A nanobody against an XRE family transcriptional regulator

The site on this bacterial XRE family transcriptional regulator poses a mixed chemical problem. Leucine, isoleucine and phenylalanine side chains lie among acidic and basic ones, on helices and the loops beside them. A partner must cover the oily groups without leaving the neighboring charges stripped of water and unpaired. All binding effects here are predictions from computer-built interfaces, so neither structures nor outcomes are measurements.

The target sequence: MLELNIFGERLRKLRKERGLVMTDIAGLLDISTTQVNDLEKGKTGTSLQRLVILAEFYRVSTDYLLGITDDPAWRGEPTGQHPKASF

The starting binder, a nanobody (VHH): QVQLVESGGGLVQPGGSLRLSCAASGSISKFFAVGWYRQAPGEQRESVASMFSIGTTFYADSVKGRFTISRDNAKNTVALQMNSLKPEDTAVYYCHARGFRGDDVVHYWGQGTQVTVSS

Modelled complex:
């Protein structure tokens, strides 16, 4: 089961480590400051698309954000993905 | 509907500089991220530089300290200043943007501009 408290605590820790305020994250995700606060307090989850944006922005793995691992290692850009083939 | 058009590519000697520009047909302030990718012949497309709407930037390790991404919301442009160019920087460079359409993420790509670094 997803632990929203771990998800929220890791998001808050990451934001504070980078010297960001909640309005910065609200702008990044196109959500309200109240919604950022609810995420960080573990009151709500988020969409898969916003989870990926957060992992990319913070340069941590999605597994770390979801509490599956304590290792924040960034998994990087997808390899083997193909751009639109026609130019 | 958003279109991205790159310009500024060309042939340059090692150690030289180029400035790439990407013109958007819509407001770039609607994107949460803009950036540049590149693809060399026989290689996978890779992220070179990105800028999030709040100003945070990321660079590939291979270009850090040499390349600078910027944007001008008034001119609807994203730029990549490339200094100290090396032969391994030779690639087609693509402008890229991401925005929200509702809760969905939408990706926009330019057609690409060739950069060739040759002695």
């Amino acid at each position: 089961m997803l632990e929203l408290n771990i998800f929220g605590e890791r998001l808050r820790k990451l934001r504070k480590e980078r010297g960001l305020v909640m309005t910065d994250i609200a702008g990044l995700l196109d959500i309200s400051t109240t919604q950022v606060n609810d995420l960080e307090k573990g009151k709500t989850g988020t969409s898969l698309q916003r989870l990926v944006i957060l992992a990319e922005f913070y340069r941590v793995s999605t597994d770390y954000l979801l509490g599956i691992t304590d290792d924040p290692a960034w998994r990087g850009e997808p390899t083997g993905q193909h751009p639109k083939a026609s130019f | 509907q958003v279109q991205l058009v790159e310009s500024g590519g060309g042939l340059v000697q090692p150690g030289g500089s180029l400035r790439l520009s990407c013109a958007a047909s819509g407001s770039i302030s609607k994107f949460f991220a803009v950036g540049w990718y590149r693809q060399a012949p026989g290689e996978q497309r890779e992220s070179v530089a990105s800028m999030f709407s709040i100003g945070t930037t990321f660079y590939a390790d291979s270009v850090k300290g040499r390349f600078t991404i910027s944007r001008d919301n008034a001119k609807n442009t994203v730029a990549l200043q490339m200094n100290s160019l090396k032969p391994e920087d030779t690639a087609v460079y693509y402008c890229h943007a991401r925005g929200f359409r509702g809760d969905d993420v939408v990706h926009y790509w330019g057609q690409g501009t060739q950069v060739t670094v040759s002695s």

Residues are numbered sequentially along each chain, not by an antibody scheme. At the outset, the binder's F32 in CDR1 and its F52, I54, T56 and F58 in CDR2 rest against the target, as do R98, F100, D103 and V105 in CDR3 and Y94 in the framework. Each variant makes one or more swaps in the baseline, the best design so far, and is compared with it.

The F100V form of the binder is predicted to grip the target far less tightly. In the baseline, the F100 ring lies against the target's L29, D30, R50 and I53. Valine is also hydrophobic, but is probably too short to span that surface. The variant finds no reliable pose, so its contacts are unknown, and it is set aside.

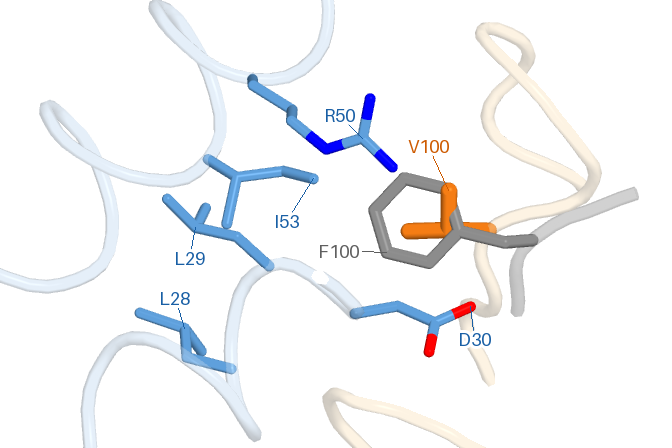
F100V beside the target's L29, D30, R50 and I53, with the old side chain gray, the new one orange and target residues blue. In every panel, a dashed line is a polar contact in that particular model; some don't hold up in repeat predictions, and the text doesn't count them.

In the variant with F52Y, F58N and F100M, the modelled bond with the target is weaker than in the baseline. The binder's F52 normally touches the target's L28, E56 and F57, and its F58 rests on the target's R59. Two aromatic rings disappear and a third gains a hydroxyl, but with no dependable pose the loss cannot be assigned to one swap.

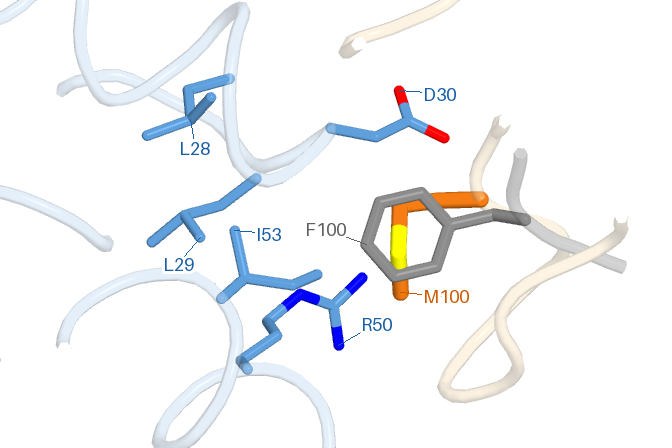
F100M with the target's L29, D30, R50 and I53.

Together, F32M, R98H and V105S are expected to make the binder stick much less tightly. The original residues pack on the target's I53, form a salt bridge with its E56, and meet its Q49 through packing and a backbone hydrogen bond, respectively. Histidine is shorter than arginine and mostly uncharged, and serine offers little to pack with. Any of the swaps could contribute, and the pose is unresolved.

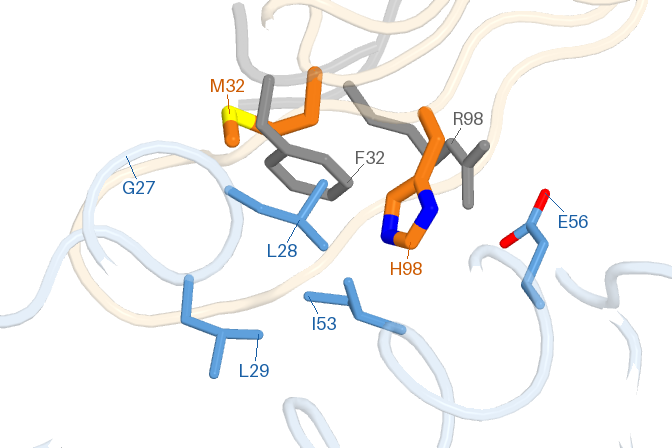
F32M and R98H near the target's L28, I53 and E56.

Introducing V105Y lowers the binder's predicted affinity. The compact valine fits against the target's Q49, where a tyrosine ring may be too bulky to preserve the close approach needed for the backbone hydrogen bond. That remains an inference, since the variant has no trustworthy pose.

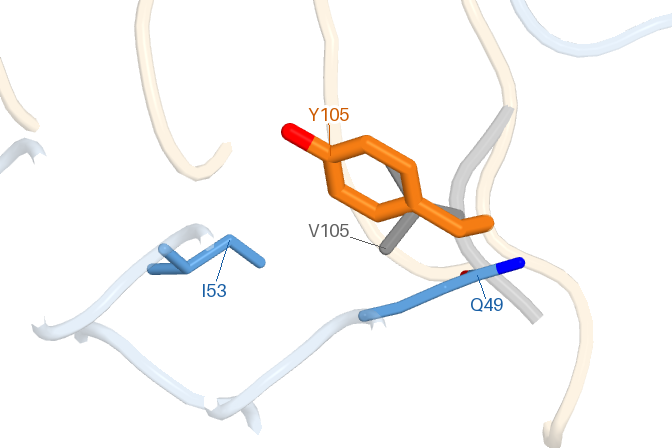
V105Y beside the target's Q49 and I53.

Carrying R98Y, the binder is computed to bind worse than the baseline. Arginine pairs its positive charge with the target's E56. Tyrosine could donate a hydrogen bond but cannot supply the charge, which plausibly accounts for the decline. No clear pose emerges, and the starting design remains the baseline.

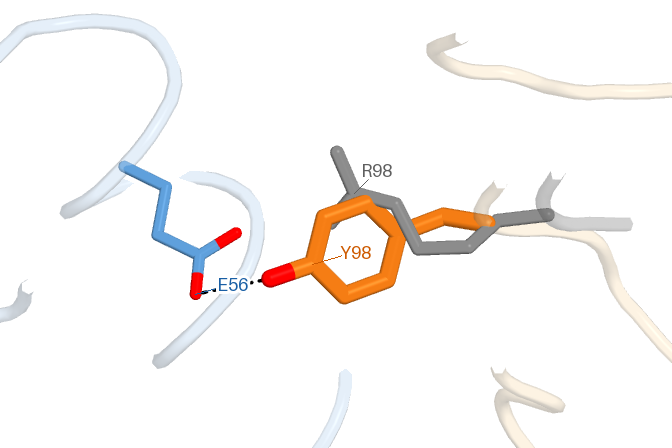
R98Y with the target's E56.

For H107E, the calculation gives tighter binding, and the variant becomes the baseline. The CDR3 histidine has no steady contact, whereas the glutamate lies against F87, the last residue of the target chain, in a shifted pose. Glutamate is not an obvious partner for a phenyl ring, so this contact does little to explain the gain.

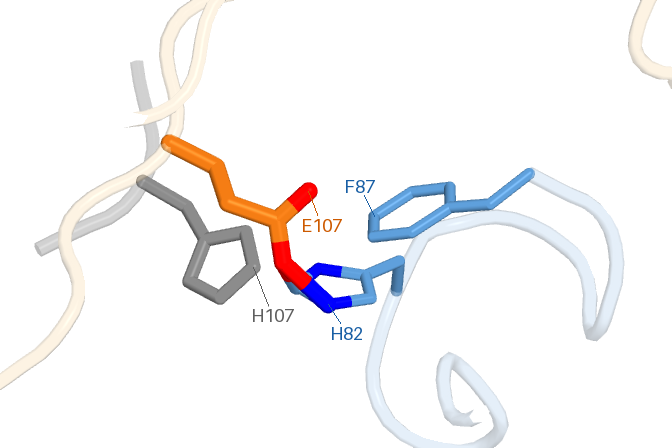
H107E near the target's H82 and F87.

The form with S53P, F58S and F100S is predicted to hold the target much more loosely. The binder's S53 only grazes the target's L28, but proline there could constrain CDR2. The two serines meanwhile remove the rings covering the target's R59 and the patch around its L29 and I53. Lost packing is a likely cause, though the swaps are confounded and no pose is well defined.

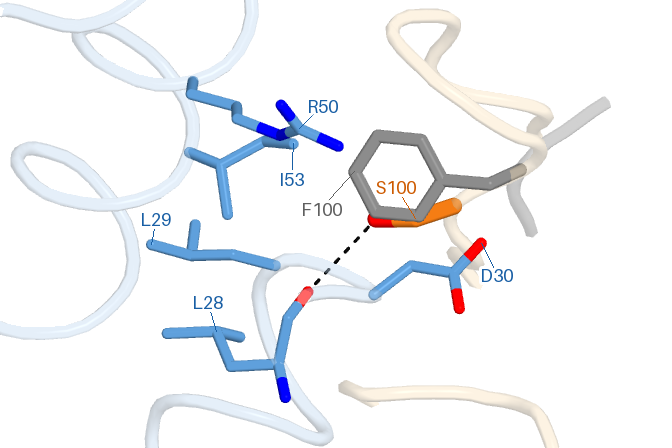
F100S with the target's L29, D30, R50 and I53.

In the F58R variant, the computed bond is far weaker than in the baseline. Phenylalanine rests on the target's R59, and arginine in its place would bring like charges together. The binder adopts a different pose, with R58 hydrogen bonding to the backbone of the target's A26 and I31 and packing on A26 and G27. New hydrogen bonds need not repay the loss of an existing fit.

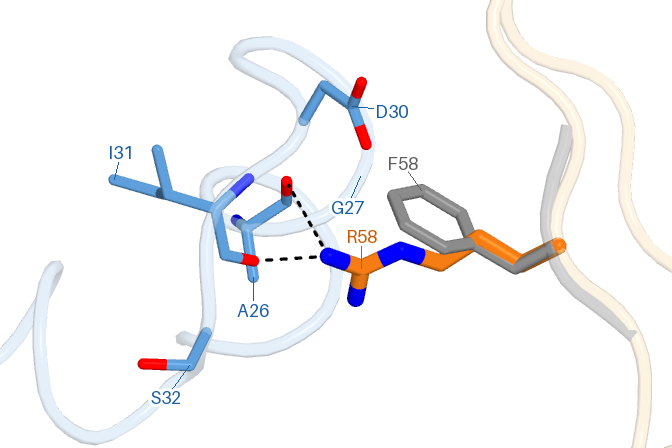
F58R near the target's A26, G27 and I31, with the old binder laid onto the new pose.

Put simply, R98T makes the binder stick less tightly in the model. Threonine makes no steady contact, so the salt bridge to the target's E56 is gone. As the pose shifts, the binder's D103 also loses its salt bridge to the target's R50, and its T56 leaves F57. The binder's K30, F32 and I54 gain packing on the target's D30, F57 and L28, respectively, apparently without compensating. As with tyrosine, the missing positive charge is the simplest explanation.

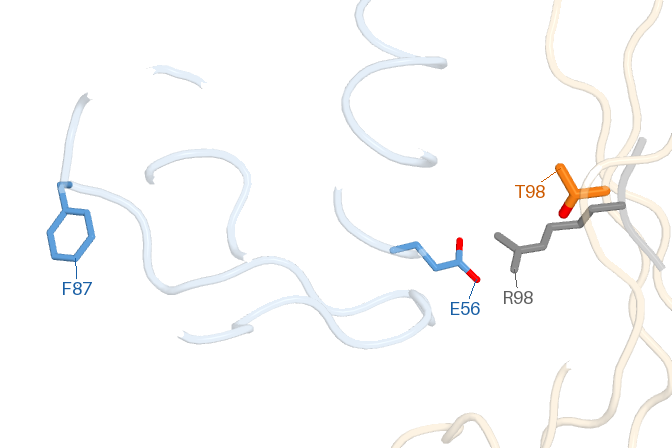
R98T with the target's E56 and F87.

Introducing I54P raises the predicted affinity, and the swap joins H107E in the baseline. Isoleucine touches the target's L20, D24 and F57, while proline, in a shifted pose, keeps D24 and F57 but gives up L20. Added contact therefore does not explain the result. Proline restricts the backbone and may hold CDR2 in a shape that suits the site.

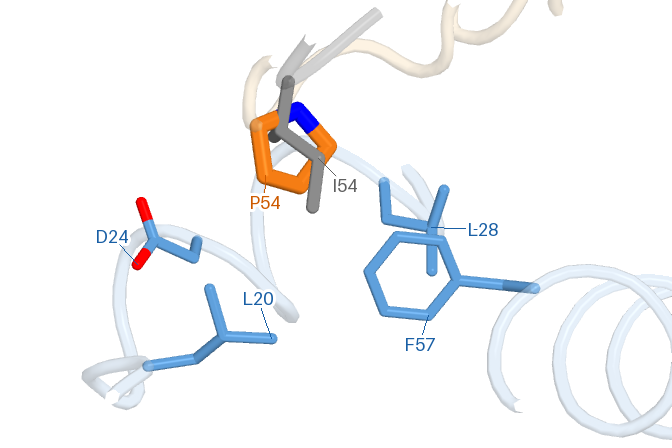
I54P beside the target's L20, D24 and F57.

Carrying F32Y, F52Y and F58Y, the binder is expected to bind better, and all three swaps are kept. Y32 packs on the target's L28 and I53, as F32 does by this stage. Y52 retains the target's L28 and F57 but leaves E56. The binder's Y58 still rests on the target's R59 and adds a hydrogen bond to the backbone of F57. Tyrosine preserves the ring while offering a polar tip, so that bond is a plausible source of the gain, although no variant isolates it.

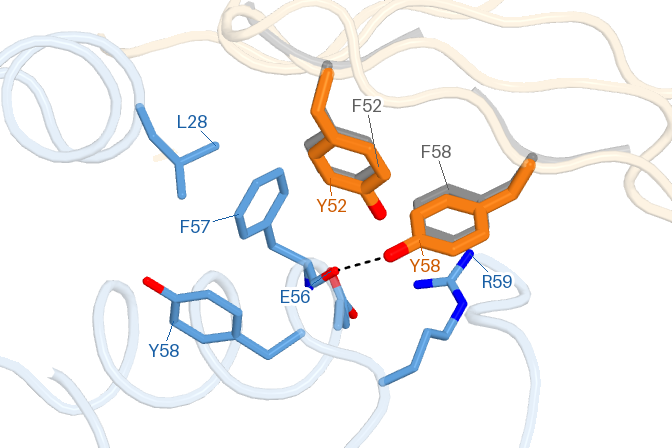
F52Y and F58Y with the target's L28, E56, F57 and R59.

Computed for Y32L, F100L and V105W together, binding is much weaker. Leucines replace the rings that cover the target's L28, L29 and I53, while a large indole replaces the valine at its Q49. All the new side chains are hydrophobic, which suggests that shape matters as well as oiliness. The pose is uncertain, and the individual effects cannot be separated.

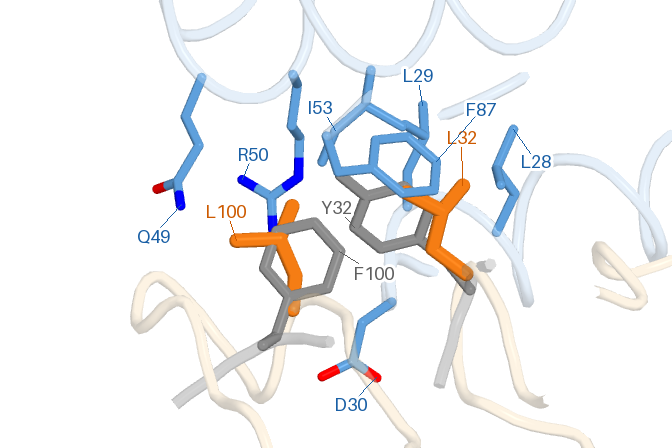
F100L and Y32L near the target's L28, L29, R50 and I53.

The form bearing Y32K, D104F and V105I has a far weaker predicted grip. Lysine puts a charge where tyrosine covers the target's hydrophobic L28 and I53. The other swaps add bulk near the target's Q49, which D104 only brushes and V105 packs against. Either change in character could disturb the fit, and there is no reliable pose to distinguish them.

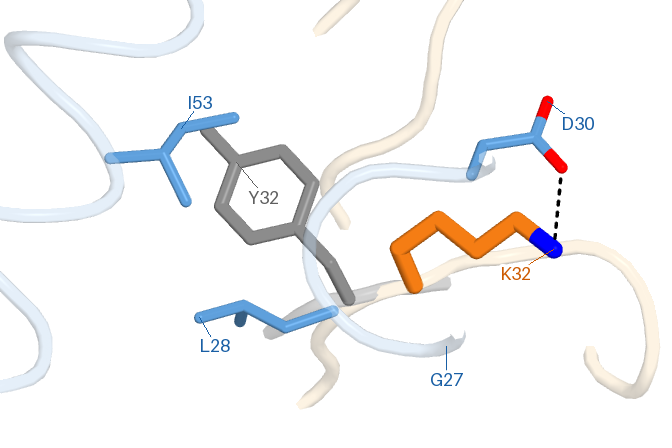
Y32K beside the target's L28 and I53.

In the E107Q variant, the modelled bond is about as strong as in the baseline, which keeps its glutamate. By now E107 has no steady contact with the target, and glutamine makes none either. The earlier gain at this position thus seems unlikely to depend on negative charge.

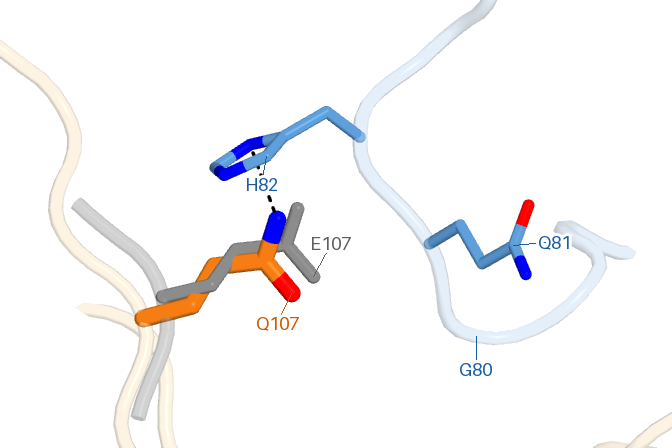
E107Q near the target's G80, Q81 and H82.

By prediction, F100R makes the binder stick far less tightly. Arginine keeps the contact with the target's I53 but loses L29, D30 and R50. The pose shifts, the binder's V105 picks up the target's I53, and the salt bridge from its D103 to the target's R50 breaks. Although D30 is acidic, a positive group appears a poor substitute for the ring, perhaps because R50 is also close. Together with valine, this points to a need for a broad, nonpolar face.

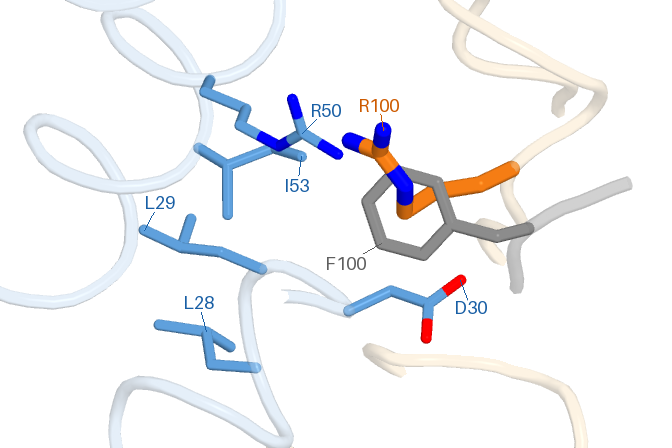
F100R with the target's L29, D30, R50 and I53.

Introducing Y52R, T56S and R98P sharply lowers the computed affinity. These swaps exchange the ring on the target's L28 and F57 for a charged chain, trim a methyl group from the threonine on F57, and remove the partner of E56. Proline may also distort CDR3. The variant settles into no convincing pose, and the causes remain entangled.

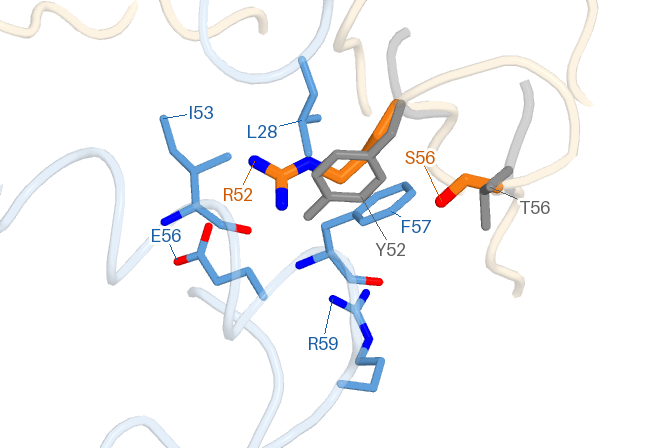
Y52R and T56S near the target's L28, E56 and F57, with the variant laid onto the earlier design's pose.

Carrying Y52W, T56S and E107D, the binder is predicted to bind far worse than the baseline. Tryptophan keeps the target's L28 and F57 and also reaches E56, but serine scarcely meets F57, and the pose shifts. Neither acid at binder position 107 makes steady contact. The larger ring may displace CDR2, or the threonine methyl may be missed, but the contacts do not settle which.

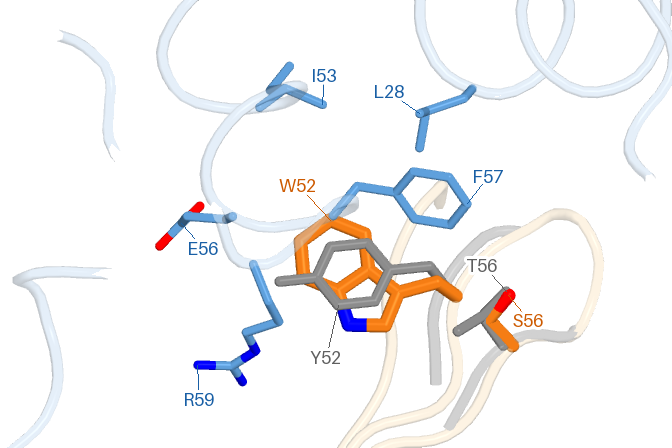
Y52W and T56S with the target's L28, E56 and F57.

The best design overall carries F32Y, F52Y, I54P, F58Y and H107E. It is predicted to bind far better than the starting nanobody, and its interface is modelled with confidence.

The final sequence: QVQLVESGGGLVQPGGSLRLSCAASGSISKFYAVGWYRQAPGEQRESVASMYSPGTTYYADSVKGRFTISRDNAKNTVALQMNSLKPEDTAVYYCHARGFRGDDVVEYWGQGTQVTVSS

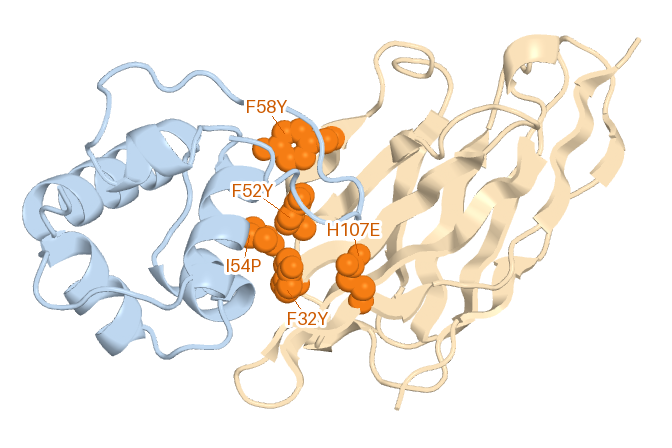
The final complex, with the target pale blue, the binder pale orange and side chains that differ from the start as orange spheres.

For this target, the predictions favor aromatic rings over the hydrophobic surface, with matched charges alongside. The clearest requirements are the binder's F100, spanning the target's L29, D30, R50 and I53, and its R98, paired with E56. The binder's D103 supplies the opposite pairing with R50, though it is never swapped. Tyrosines are favored as a set at binder positions 32, 52 and 58, covering the target's L28, I53, F57 and R59, with Y58 adding a hydrogen bond to the backbone.

Around these, the models favor compact side chains: proline at binder position 54 against the target's D24 and F57, valine at 105 against Q49 and, less certainly, threonine at 56 against F57. At 107, glutamate and glutamine serve about equally. The predictions argue against shrinking the ring at 100, putting arginine at 58 or 100, removing the charge at 98, and placing a bulky aromatic at 105.